Side-chain recognition between a minibinder and a bacterial 2'-5' RNA ligase family protein

The target was a bacterial protein of the 2'-5' RNA ligase family, and the binder was a helical miniprotein of 79 residues.

Target sequence: MTILSTTRTYVLVSAPLPNHIADLLPNPREDVRPHISIVSPAPVTDTDSIREAFDAGEFSTGGPIAIELDGIGDFRTDTPPTPVIFLQVAAGADRLAALATAIDARFGLRRRFPFHPHVTLTYYKPDEELDRVAEAHKGFRAVCELTAMTVSFGASPDTMPPVITWGPGTTYAL

Starting design: MSKVFVLLWPELSEEAKEVIRDKLEEYSERAGIPLTLDTRDEVYYALKYVVKYLKKFKPENSEELIKEINEVIKALEEE

Predicted complex (target, then binder):
Amino acid sequence: MTILSTTRTYVLVSAPLPNHIADLLPNPREDVRPHISIVSPAPVTDTDSIREAFDAGEFSTGGPIAIELDGIGDFRTDTPPTPVIFLQVAAGADRLAALATAIDARFGLRRRFPFHPHVTLTYYKPDEELDRVAEAHKGFRAVCELTAMTVSFGASPDTMPPVITWGPGTTYAL
Amino acid sequence: MSKVFVLLWPELSEEAKEVIRDKLEEYSERAGIPLTLDTRDEVYYALKYVVKYLKKFKPENSEELIKEINEVIKALEEE
């Protein structure tokens, strides 16, 4: 071993949907249940301090966050276009934004897009499949409570394609 | 993981590698999904969207970058 390599590290903070709602929706990927990303994968350098802050309860919200899911979104119409079909968050979006802002500020995280809470239904598929998923969930509405956040850390060596290997994550009550 | 993507990655210019990595991080943020690029289809459709970006916004050296990335896309189509 004579070559130094650098590894990028990332944090992901997600709020899983309760099972009775998640069971009505497709998994966006085989190993990923329906959820709202509070912090989408963000490059970080100090994973220990992030873990310690969550362990200390710095982002406690005083209980579950009530949300309403209402409406289909499609990032293909965005700039730049992205092949993602999702459910919009109506009620509760402001509380999620406050939480996301607090986390961003605490760790100096910078977003590429303004925070837009959503539940991804499917992504990176042919247009006709994206259209089919959007039509199948047209008119879906649900009210539920988010009770947990999962904080995960991932790593990607710079010498390889941008593949991130994620740790198991740690769940924190809201 | 796509074997074609792994084999071709070292042959990409540093500029192409950086654009691909930057756009995949952006797309991961937009999708709210932990991006792993575990399958040929994830890589294929993600790269198609990188090319779509380069054609629309035409950043510096976009024509050369498109050519490099299209070679990977073509190899994935044959996989």

In the starting design, the binder's first helix rested against the target loop containing Met160, Pro161 and Pro162. Its second helix ran past target Arg8, Arg112 and Phe113, and the following loop reached the strands bearing target His35 and Thr120. The third helix lay beside target Tyr124 and Pro80 to Pro83. All structures and changes in binding described here were computed, and none was checked by experiment. Mutations always refer to the binder, and each mutant was built from and compared with the working design, the best so far.

1. E15A/R21F/A46F changed the second and third helices. Glu15 had no lasting target contact, and Ala46 touched target Tyr124. Arg21 touched target Pro162 and hydrogen-bonded to the nearby backbone, but lay close to the like-charged target Arg8. Predicted affinity rose, and this became the working design. Phe21 lay against target Arg8 and Pro162, Phe46 met target Tyr124, and Ala15 stayed clear. Relief of repulsion and a larger nonpolar surface may both have helped, although neither was tested alone.

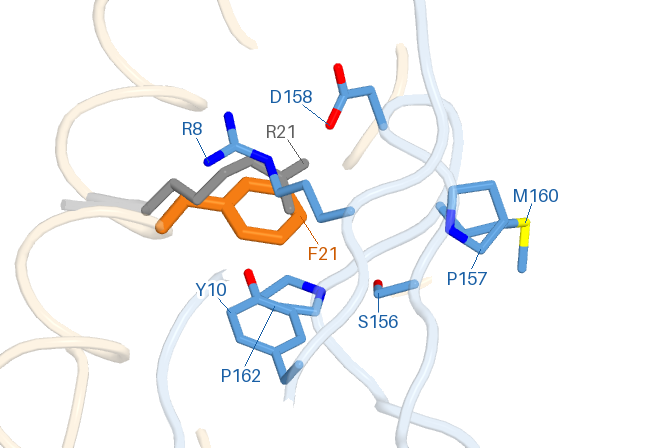
R21F near target Arg8, Met160 and Pro162, with the old side chain gray, the new one orange and target residues blue. In every panel, a dashed line is a polar contact in that particular model; a bond that most other predictions lack is treated as absent in the text.

2. P34Y replaced a loop proline that touched target Leu12, Val32 and Trp166. Predicted affinity held steady, and Pro34 was retained. The tyrosine kept those neighbors and hydrogen-bonded to target Ser152, a gain perhaps offset by the loss of proline's rigidity.

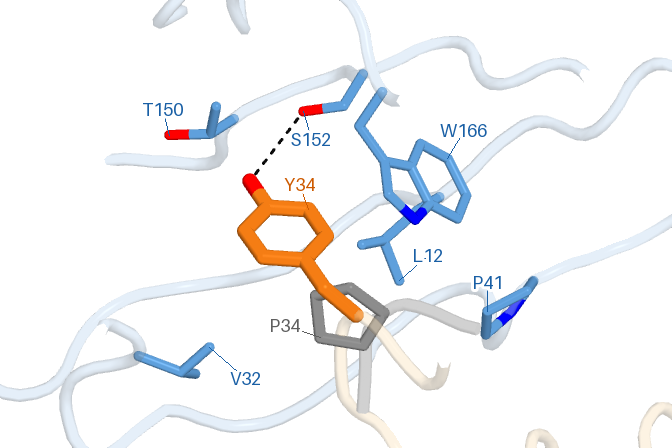
P34Y with target Leu12, Val32, Ser152 and Trp166.

3. F5H/E42Q altered first-helix Phe5, which lay on target Pro161 and Pro162, and third-helix Glu42, now salt-bridged to target Arg29. The pair was predicted to weaken binding and was discarded. His5 made no lasting contact, and Gln42 only grazed the arginine. Losing either the nonpolar contact or the charge pair could have been responsible.

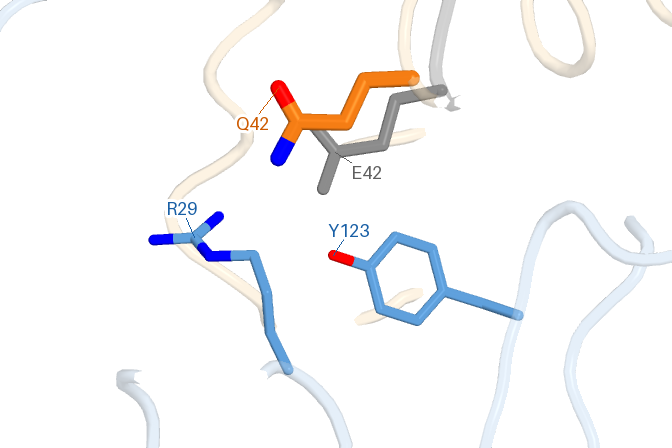
E42Q beside target Arg29 and Tyr123.

4. Y49F removed the hydroxyl from a third-helix ring touching target Pro83. Predicted binding was essentially unchanged, so Tyr49 stayed. Phenylalanine still met the proline and also reached target Tyr124, suggesting that the hydroxyl contributed little at this stage.

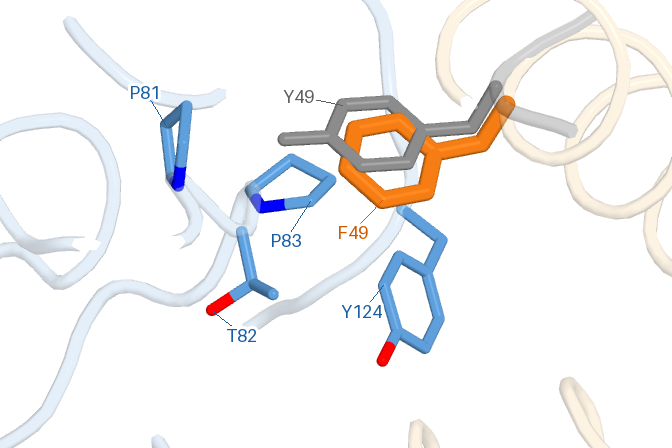
Y49F with target Pro83 and Tyr124.

5. I20L rearranged a second-helix side chain that touched target Pro162. Predicted affinity remained level, and the mutation was not kept. Leu20 lost the contact, which was therefore probably peripheral.

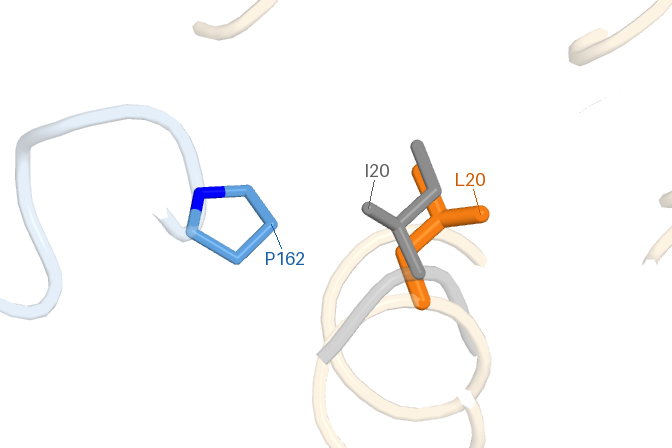
I20L near target Pro162.

6. R30Y/G32H changed the end of the second helix and the adjoining loop. Arg30 formed a salt bridge with target Asp78 and touched target Phe75, Thr82 and Phe113, while the Gly32 backbone hydrogen-bonded to target His35 and Ser37. The mutant was predicted to bind about as well and was set aside. Tyr30 kept both phenylalanine contacts and hydrogen-bonded to target Asp78, and His32 fitted against target Ser37, Phe115 and His118. These interactions may have compensated for the lost salt bridge and backbone bonds.

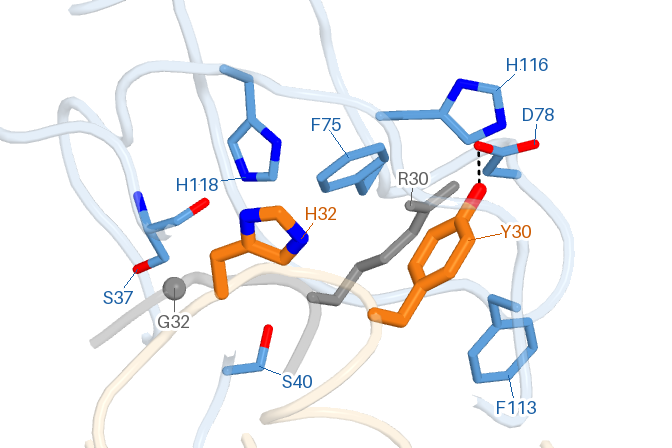
R30Y/G32H among target Ser37, Phe75, Asp78, Phe113 and His118.

7. E29D/G32D/E42S altered Gly32 and Glu42 again, together with second-helix Glu29, which lay along target Ser40, Arg111, Arg112 and Phe113 and hydrogen-bonded to the backbone of the last two. Predicted affinity fell sharply, and the mutant was rejected. The shorter Asp29 no longer bonded to target Phe113, and Ser42 lost the salt bridge to target Arg29. Asp32 gained hydrogen bonds to target Ser40 and His118, but confining a charge there may have been costly. The individual effects could not be separated.

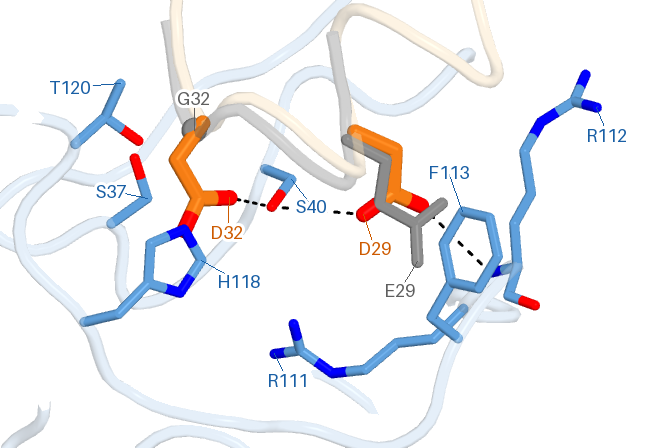
E29D/G32D with target Ser37, Ser40, Arg112, Phe113 and His118.

8. Y45R/F46Y changed adjacent third-helix rings that both touched target Tyr124, with Tyr45 also meeting target Pro126. There was no clear shift in predicted affinity, and neither mutation was adopted. Both new residues still contacted the target tyrosine. Arg45 hydrogen-bonded to its backbone but left the proline and approached the positive target Lys125, so gains and losses may have balanced.

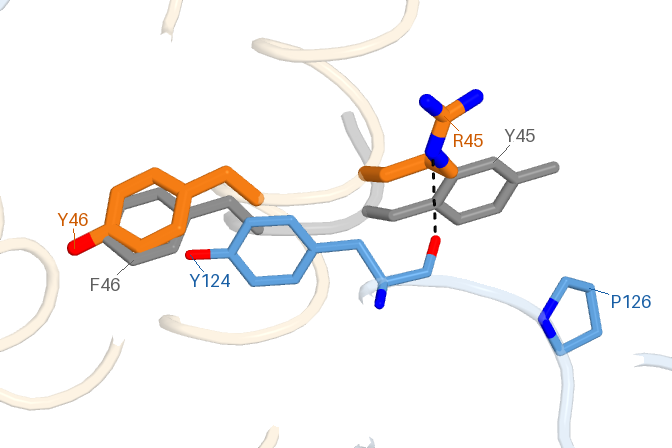
Y45R/F46Y beside target Tyr124 and Pro126.

9. F5K/W9L/F46Y repeated the change beside target Tyr124 and replaced the first helix's aromatic pair. Phe5 touched target Pro161 and Pro162, while Trp9 covered target Met160 to Pro162 and hydrogen-bonded to that loop's backbone. The mutations were predicted to weaken binding and were dropped. Tyr46 kept its contact, but Lys5 had no stable partner and Leu9 scarcely reached the loop. The likely cost was the loss of broad rings, which suit proline surfaces.

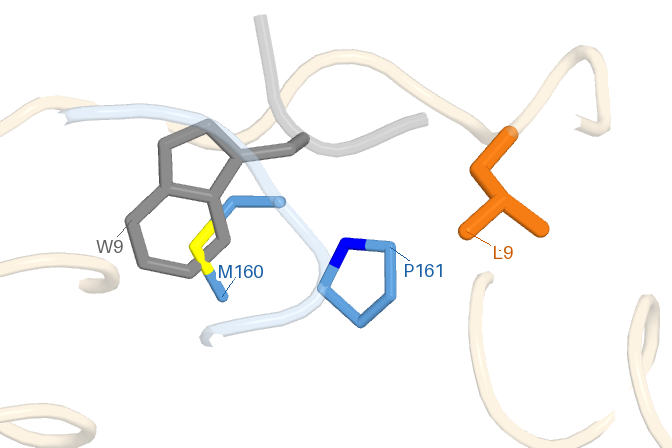
W9L near target Met160 and Pro161, with the old binder superimposed on the new pose.

10. K23I replaced a second-helix lysine with no persistent target contact. Predicted affinity rose, and Ile23 entered the working design. The isoleucine did not engage the target either, so its own contacts offered no explanation. Binder Tyr27, one turn away, gained contacts with target Pro83 and Val84, including a hydrogen bond to the Pro83 backbone, hinting at an indirect effect on how the helix sat.

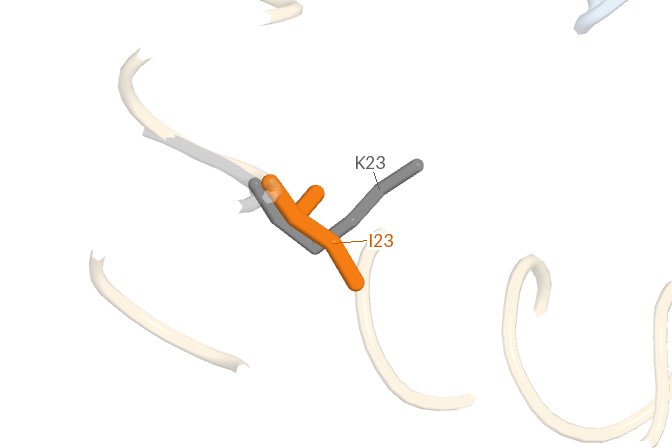
K23I, with no target residue close enough to be drawn.

11. F21L/T36Y/F57R altered Phe21, then touching target Arg8, Ser156 and Pro162; loop residue Thr36, which only brushed the target; and third-helix Phe57, which met target Pro80. Predicted binding hardly moved, and the working design stood. Leu21 lay against target Pro161 and Pro162, and Tyr36 against target Arg29 and Trp166, while Arg57 largely lost its proline contact. Contact gained at one site may have offset that lost at another.

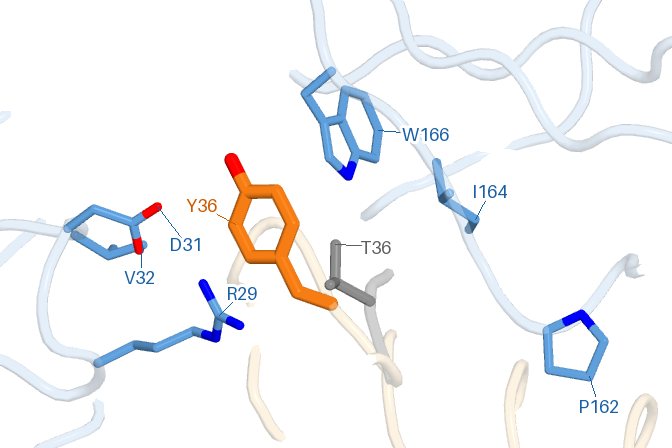
T36Y with target Arg29, Pro162, Ile164 and Trp166.

12. S28R/E29V/A31E changed the end of the second helix. Ser28 made only glancing contact, Glu29 bonded to the backbone of target Arg112 and Phe113, and Ala31 touched target Val84 while its backbone bonded to target His118 and Thr120. A large fall in predicted affinity ruled the mutant out. Arg28 reached target Pro41, Pro162 and Ile164, but Val29 could not reproduce the glutamate's side-chain hydrogen bonds, and Glu31 lost the bond to target His118. These losses, or crowding by the longer side chains, plausibly outweighed the gains.

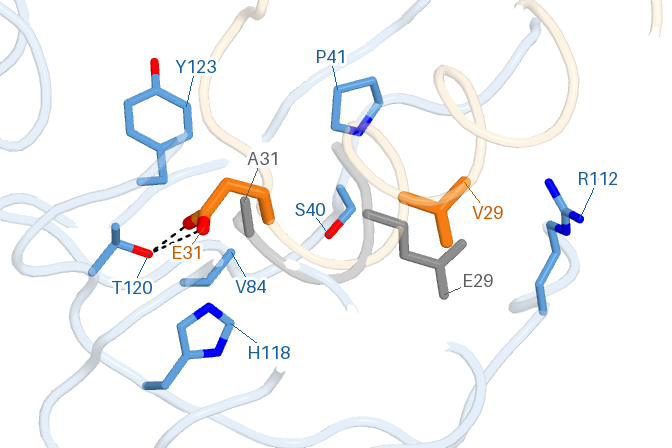
E29V/A31E among target Ser40, Val84, Arg112, His118 and Thr120.

13. F5G/E29Q removed the ring lying on target Pro161 and Pro162 and neutralized the glutamate bonded to target Arg112 and Phe113. This combination was predicted to weaken binding greatly and was not kept. Gly5 made no lasting contact, and Gln29 bonded to the backbone of target Pro41 instead. Every replacement of Glu29 thus accompanied a large predicted loss, suggesting that both length and charge mattered, although none was tested alone.

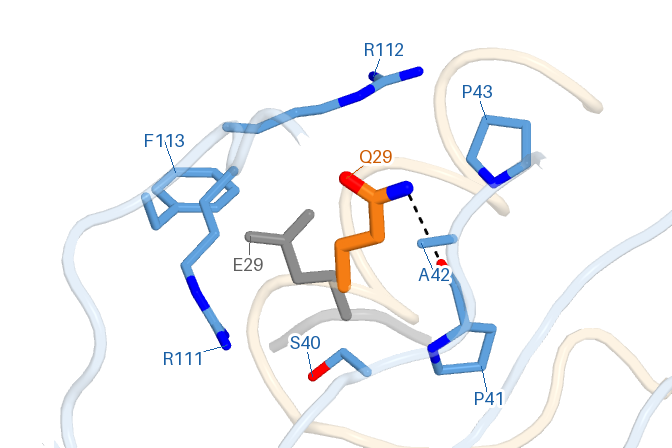
E29Q with target Ser40, Pro41, Arg112 and Phe113.

14. E26K/R30N/L35F replaced second-helix Glu26, which touched target Arg112 and Phe113; Arg30, the partner of target Asp78; and loop residue Leu35, which nestled against target Tyr10, Pro41 and Ile164. Predicted affinity fell steeply, and the mutant was abandoned. Lys26 brought a positive charge beside the target arginine, Asn30 exchanged the salt bridge for hydrogen bonds, and Phe35 kept its neighbors but lost a backbone bond to target Trp166. Since Tyr30 had been tolerated in mutant 6, lost charge at position 30 was probably not the whole explanation.

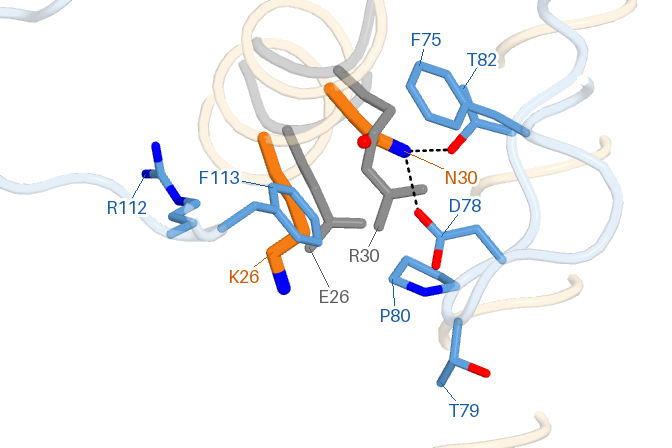
R30N/E26K near target Phe75, Asp78, Thr82, Arg112 and Phe113.

15. A31S added a hydroxyl to the alanine beside target Val84, His118 and Thr120. The predicted effect was negligible, and Ala31 remained. Serine preserved the same contacts, consistent with a small residue that bonded mainly through its backbone.

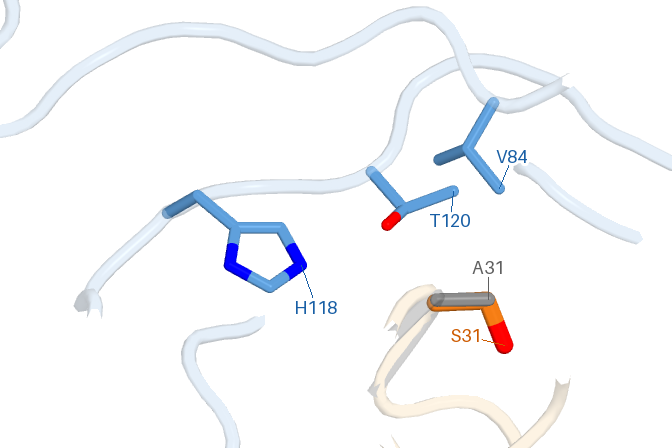
A31S with target Val84, His118 and Thr120.

16. R30K/I33D changed the arginine paired with target Asp78 and a loop isoleucine touching target Thr120 and Tyr123. The pair was predicted to strengthen binding and was adopted. Lys30 preserved the salt bridge and the contacts with target Phe75, Thr82 and Phe113. Asp33 formed a salt bridge with target Arg29 and a hydrogen bond with target Tyr123. This new polar pairing was a plausible source of the gain, although it was not isolated from R30K.

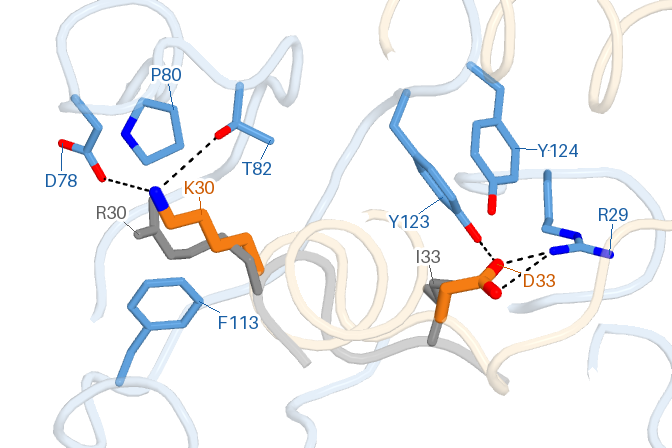
R30K/I33D among target Arg29, Asp78, Phe113 and Tyr123.

Mutant 16 was the best design overall, carrying E15A/R21F/K23I/R30K/I33D/A46F. Its predicted affinity was far above that of the starting design, and its interface was modelled with confidence.

Final design: MSKVFVLLWPELSEAAKEVIFDILEEYSEKAGDPLTLDTRDEVYYFLKYVVKYLKKFKPENSEELIKEINEVIKALEEE

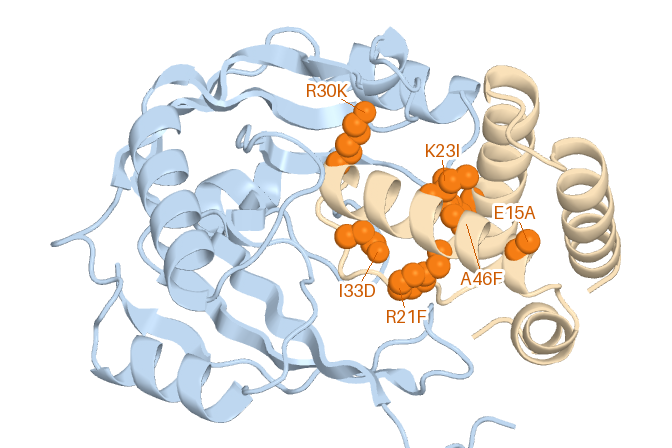
The final complex, with the target pale blue, the binder pale orange and side chains that differ from the start as orange spheres.

For this target, the predictions favored aromatic residues at binder positions 5 and 9 and a nonpolar one at 21, all against the target's Met160 to Pro162 loop. Rings at binder positions 27, 46 and 49 covered the region around target Pro83 and Tyr124. At the center, the favored pattern was glutamate at 29 for the backbone of target Arg112 and Phe113, a long side chain at 30 able to reach target Asp78, and a small residue at 31. Acidic binder residues at 33 and 42 complemented target Arg29, and isoleucine at 23 appeared to help indirectly. Judging from combined mutations, the changes to avoid were replacing binder Glu29, stripping the first helix of its rings, neutralizing position 42, shortening position 30, and placing acid at 31 or 32 or a positive charge beside target Arg112.